Engineer: The target is a regulator of ribonuclease activity B domain-containing protein from an Alteromonas species: MFFSLMAKAELFKRNTNGNLQVINALINAGSAPKNLHPIEHHFYCFEETCIEALKKKGEALGFKLANLGSNIEDGVVYWYGDLIKPEALGLSSINKTNIVMLQLAQDIGAEYDGWGTSVVK

The starting binder is a nanobody: QVQLQESGGGLVQAGGSLRLSCAGSGRIYDFPVLAWFRQAPGKEREFVSSIVMGSGSAVYRDSVKGRFTIARDNAANAVYLQMNSLKPEDTAVYYCAAISIRLREHYWGQGTQVTVSS

How does it sit, numbering each chain sequentially?

Analyst: Every structure and binding outcome here is computed, not measured. The binder's Pro32 and Val33 in CDR1, Val52 in CDR2 and Ile101 in CDR3 gather around target Phe46. CDR3 hydrogen-bonds to target Glu111 through Ser100 and through backbone contacts at Ile101 and Arg102. Binder Ser55 hydrogen-bonds to target Glu47, while framework Phe37 and Phe47 rest on target Asp74 and Gly75.

Engineer: What does I99G do in CDR3?

Analyst: It is predicted to impair binding. Isoleucine grazes target Val76, whereas glycine brushes target Phe3 in a shifted pose. Little direct contact is lost, so the side chain may help shape the loop.

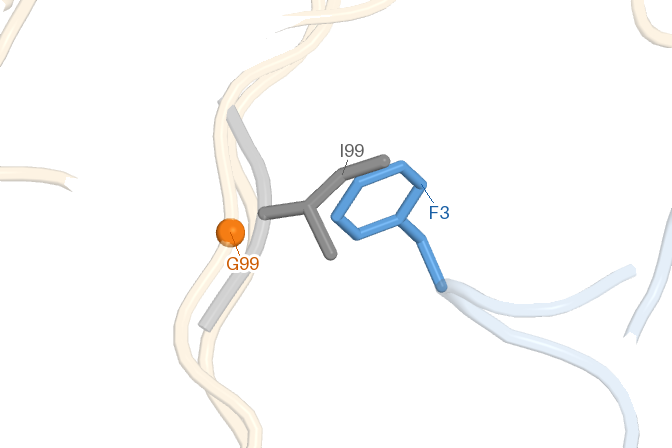
I99G near target Phe3, with the old binder laid onto the new pose (old side chain gray, new orange, target blue). Only one of the repeated predictions is pictured each time, with dashes for its possible hydrogen bonds; the text goes by what most predictions agree on, which may be fewer bonds.

Engineer: And V33G in CDR1?

Analyst: The modelled interaction gets much weaker. Valine lies against target Phe46, and with glycine no reliable pose emerges. That aromatic ring probably needs a nonpolar partner here.

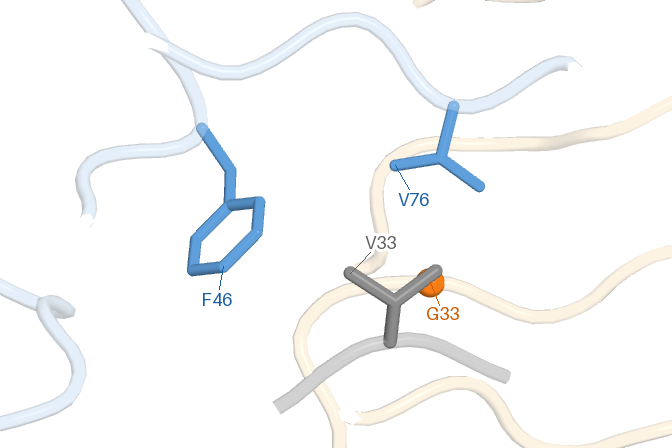
V33G with target Phe46 and Val76.

Engineer: How does S100Y fare in CDR3?

Analyst: It is far inferior by the score. Serine hydrogen-bonds to target Glu111, but the tyrosine candidate cannot be placed with confidence. Tyrosine also has a hydroxyl, though its ring may be too large for the site.

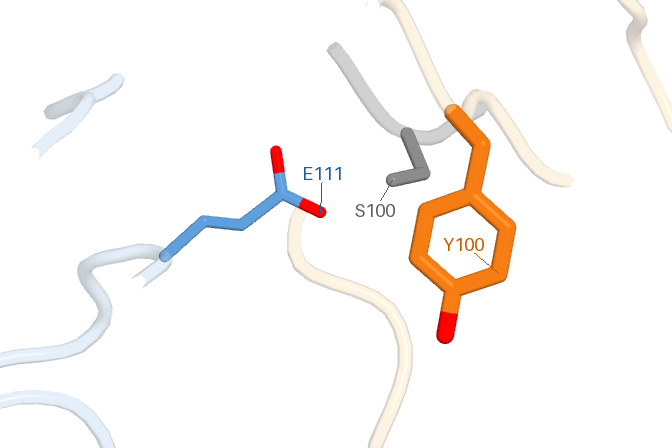
S100Y laid onto the earlier pose, with target Glu111.

Engineer: What about V33M+R102H?

Analyst: Predicted binding is about the same, so the parent sequence stays. Methionine keeps target Phe46 and reaches Val76. Histidine retains the backbone bond to target Glu111 and hydrogen-bonds to Asp113, shedding both arginine's packing on target Tyr44 and its proximity to the like-charged Arg14. Gains and losses may cancel.

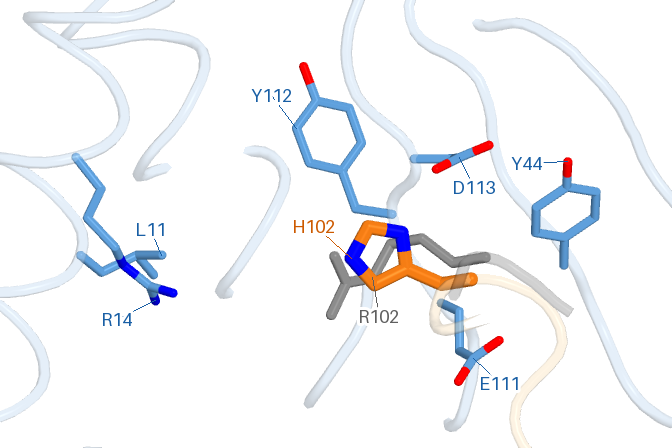
R102H with target Leu11, Arg14, Tyr44, Glu111, Tyr112 and Asp113.

Engineer: And Y29F+R104F, in CDR1 and CDR3?

Analyst: This candidate is inferior by the score. Binder Tyr29 lies against target Phe3 and Ala7, and binder Arg104 skims target Tyr44 and Tyr78. The pose moves and neither phenylalanine finds a lasting contact. Either substitution could be responsible.

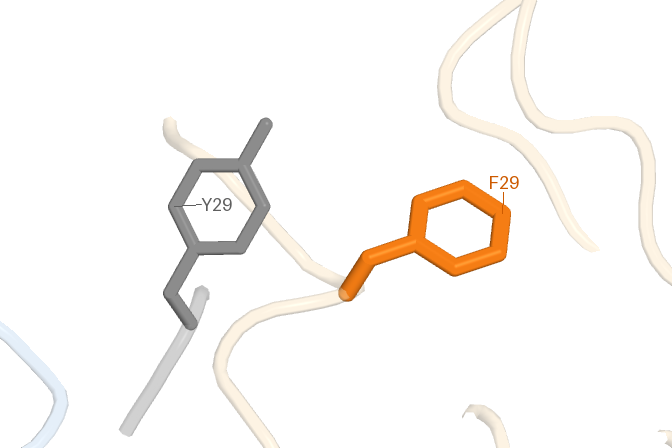
Y29F, with the old binder laid onto the new pose.

Engineer: What happens with P32E?

Analyst: It is predicted to impair binding severely. Proline nestles against target Phe46 and Glu111, while glutamate leaves no dependable pose. A negative charge beside Glu111 and the loss of proline's rigidity are both plausible causes.

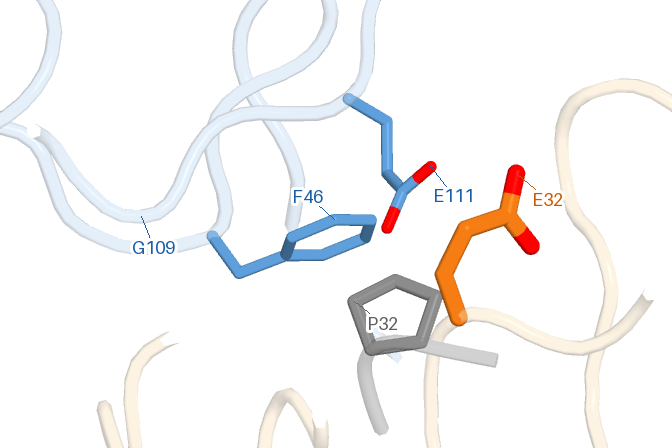
P32E with target Phe46, Gly109 and Glu111.

Engineer: And G54V in CDR2?

Analyst: The modelled interaction gets stronger, and this becomes the parent sequence. Glycine has no stable contact, whereas valine settles on target Gly109. With no side chain there, the target loop probably offers exposed backbone for valine to cover.

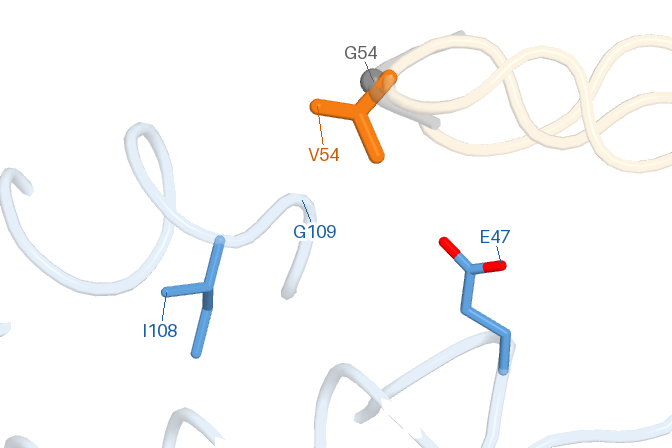
G54V with target Glu47, Ile108 and Gly109.

Engineer: What does V33L do?

Analyst: It is level by the score and is not kept. Leucine covers target Phe46 as valine does. Binder Ser57 gains a hydrogen bond to target Glu47, without evident benefit.

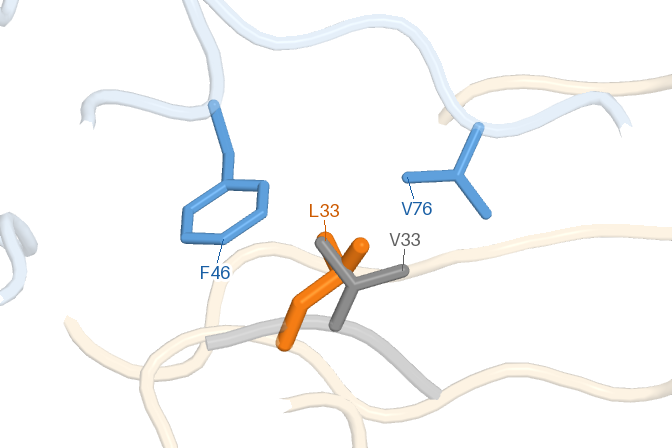
V33L with target Phe46 and Val76.

Engineer: How about S55N in CDR2?

Analyst: The modelled interaction gets far weaker. Asparagine hydrogen-bonds to target Glu47 just as serine does, so that contact does not explain the drop. The pose shifts, perhaps to accommodate the larger side chain.

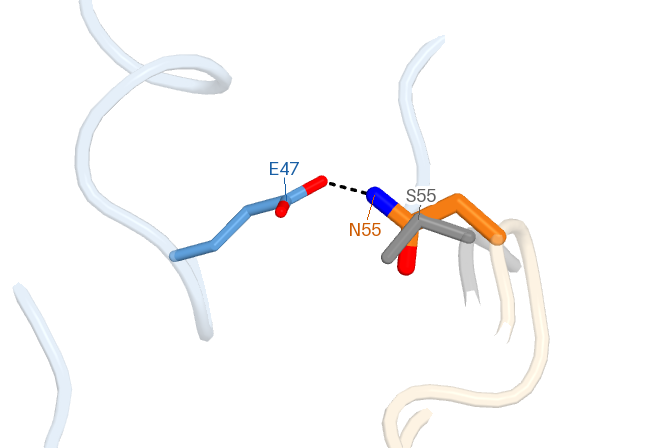
S55N with target Glu47.

Engineer: And V33L+A58T?

Analyst: Predicted binding hardly changes, and the parent sequence stands. Leucine again meets target Phe46, and binder Ser57 bonds to target Glu47, now in a shifted pose. Neither alanine nor threonine at CDR2 position 58 engages the target steadily.

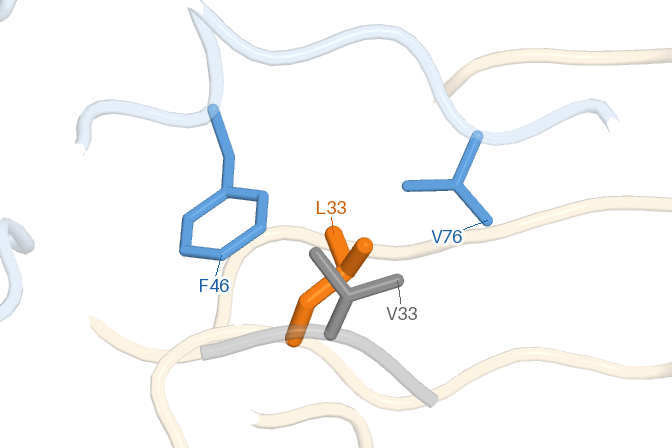
V33L with target Phe46 and Val76.

Engineer: What comes of P32W?

Analyst: By the score it is far inferior. Proline's fit against target Phe46 and Glu111 gives way to an uncertain placement. Since both an acid and a large aromatic fare badly, proline's compact, rigid shape seems to matter beyond charge.

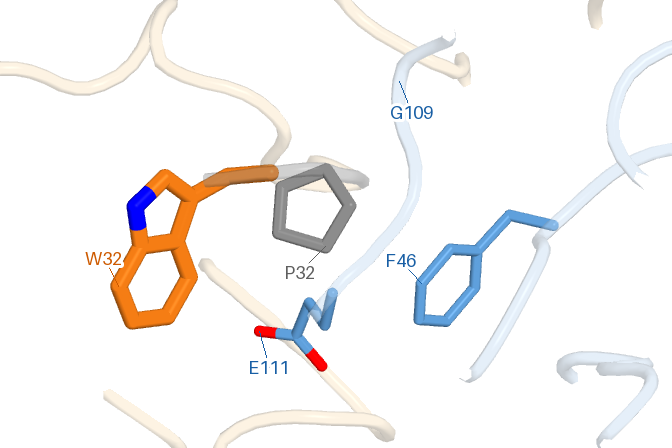
P32W laid onto the earlier pose, with target Phe46, Gly109 and Glu111.

Engineer: And S55I+R104G?

Analyst: The pair is predicted to impair binding greatly. Isoleucine touches target Glu47 and Gly109 but cannot make serine's hydrogen bond, and binder position 104 has no consistent contact either way. As the binder moves, its Pro32 leaves target Phe46 and Glu111, and its Val33 also leaves Phe46. New contacts with target Val76 and Asp74 apparently do not compensate. The substitutions' effects cannot be separated.

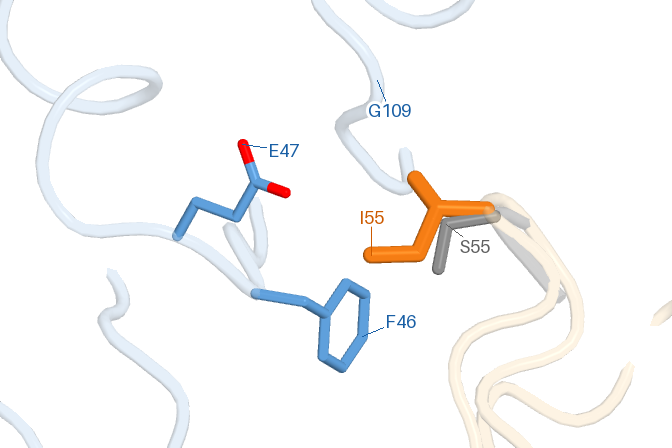
S55I with target Phe46, Glu47 and Gly109, the old binder laid onto the new pose.

Engineer: What about F31T+L103D, in CDR1 and CDR3?

Analyst: Together they are predicted to improve binding, and both join the parent sequence. Neither position holds a target contact before or after, so the effect looks indirect. The pose adjusts, and binder Arg102 gains packing against target Tyr44 and a salt bridge to Glu111. These polar replacements may reposition the loops, but neither can take the credit alone.

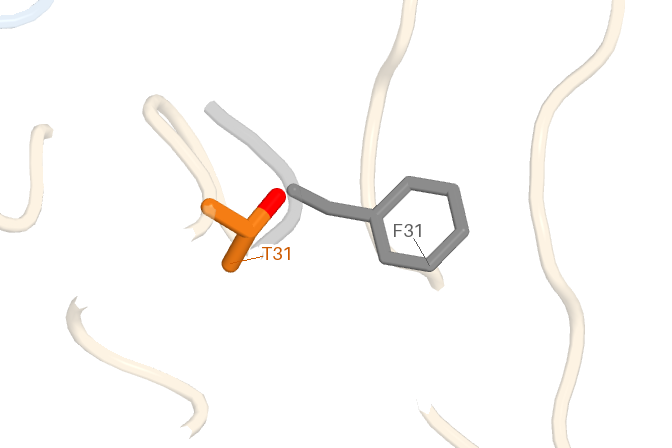
Close-up of F31T.

Engineer: How does R102K compare?

Analyst: It is roughly equal by the score and is not adopted. Lysine preserves the packing on target Tyr44, Glu111 and Asp113, along with the backbone bond. The pose shifts, and target Glu111 loses the salt bridge and its contact with binder Pro32, suggesting neither is essential.

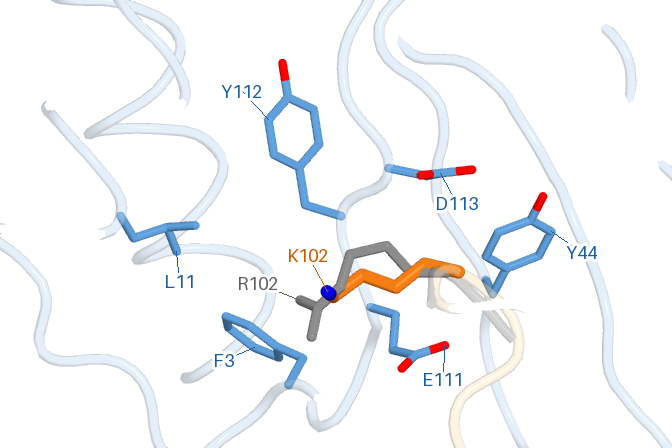
R102K with target Phe3, Leu11, Tyr44, Glu111, Tyr112 and Asp113.

Engineer: And V54I?

Analyst: The modelled interaction is about as strong, so valine stays. Isoleucine keeps target Gly109 and extends to Ile108, but the extra reach brings no clear advantage.

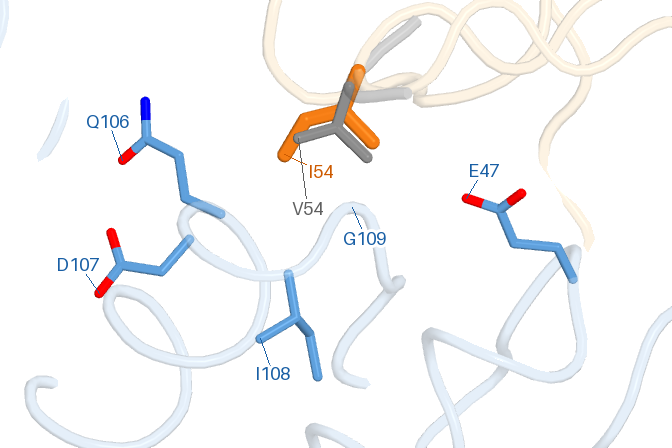
V54I with target Glu47, Gln106, Asp107, Ile108 and Gly109.

Engineer: What does S100F do?

Analyst: It is predicted to impair binding sharply. Phenylalanine leans on target Glu111 without serine's hydrogen bond. In the altered pose, binder Arg102 loses its packing on target Tyr44 and its salt bridge to Glu111, although binder Arg104 pairs with target Glu73. As with tyrosine, a bulky ring seems to disturb how CDR3 sits.

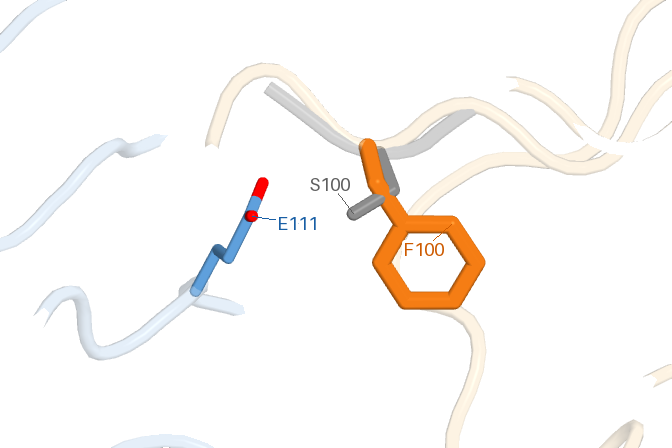
S100F with target Glu111.

Engineer: And R27K+D30E in CDR1?

Analyst: Predicted binding is essentially unchanged, and neither is carried forward. Arginine grazes target Phe2, whereas lysine sits near the like-charged target Arg14. Glutamate trades aspartate's hydrogen bond to target Gln106 for packing on Leu11 and a salt bridge to Arg14. Attraction and repulsion may offset each other.

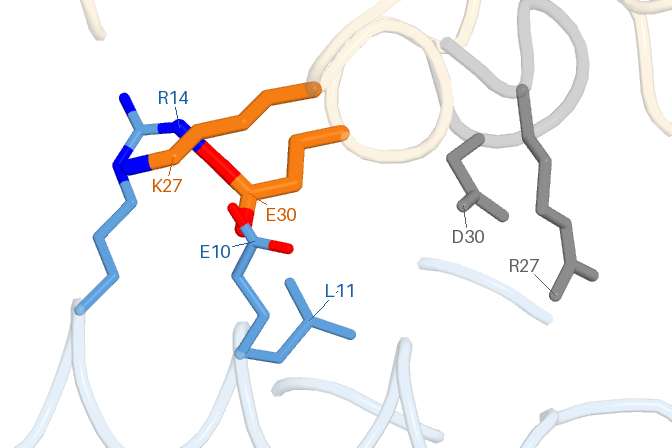
R27K+D30E with target Glu10, Leu11 and Arg14, the old binder laid onto the new pose.

Engineer: What about V33L on the current parent sequence?

Analyst: It is superior by the score and is kept. Leucine and valine both rest on target Phe46, so the contacts do not explain the gain. The same substitution is neutral before F31T+L103D, which suggests its value depends on the surrounding loops.

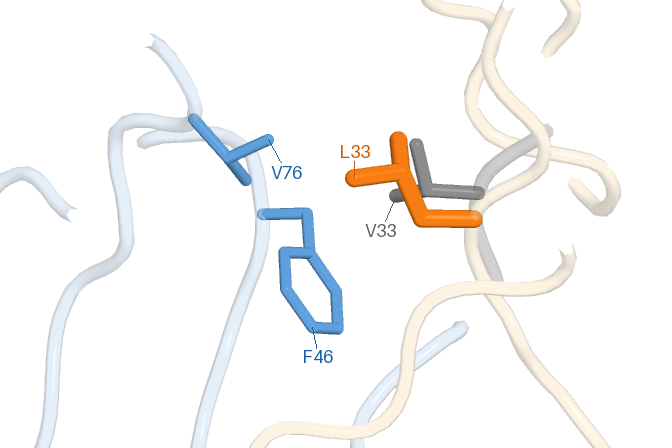
V33L with target Phe46 and Val76.

Engineer: Which candidate is best overall?

Analyst: The one carrying F31T+V33L+G54V+L103D is far superior to the start by the score, with a confidently predicted interface: QVQLQESGGGLVQAGGSLRLSCAGSGRIYDTPLLAWFRQAPGKEREFVSSIVMVSGSAVYRDSVKGRFTIARDNAANAVYLQMNSLKPEDTAVYYCAAISIRDREHYWGQGTQVTVSS

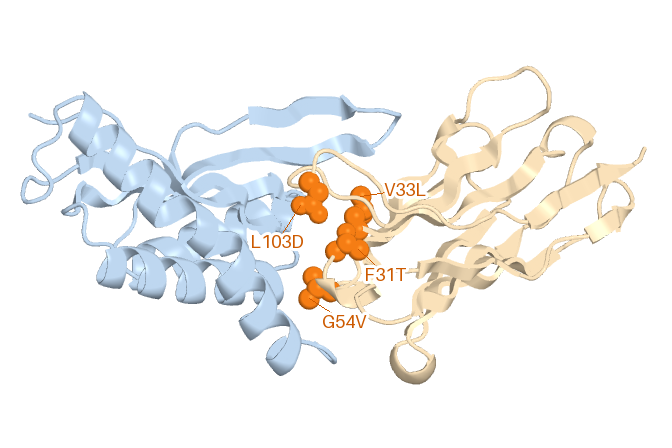
The whole final complex, target pale blue and binder pale orange, with side chains that differ from the start as orange spheres.

Engineer: So what does this target want from a binder?

Analyst: The predictions favor nonpolar cover for target Phe46, supplied by binder Pro32, Leu33, Val52, Ile99 and Ile101, with valine or isoleucine at binder position 54 over target Gly109. They favor small hydrogen-bonding side chains at the nearby acids: binder Ser55 at target Glu47, and binder Ser100 at target Glu111. Binder position 102 appears more tolerant, with arginine and lysine both keeping the backbone bond to that glutamate. Away from direct contact, they favor the binder's Thr31 and Asp103 as a pair.

In the binder, they disfavor glycine at 33 or 99, glutamate or tryptophan at 32, aromatic rings at 100, and even the modest enlargement of Ser55 to asparagine.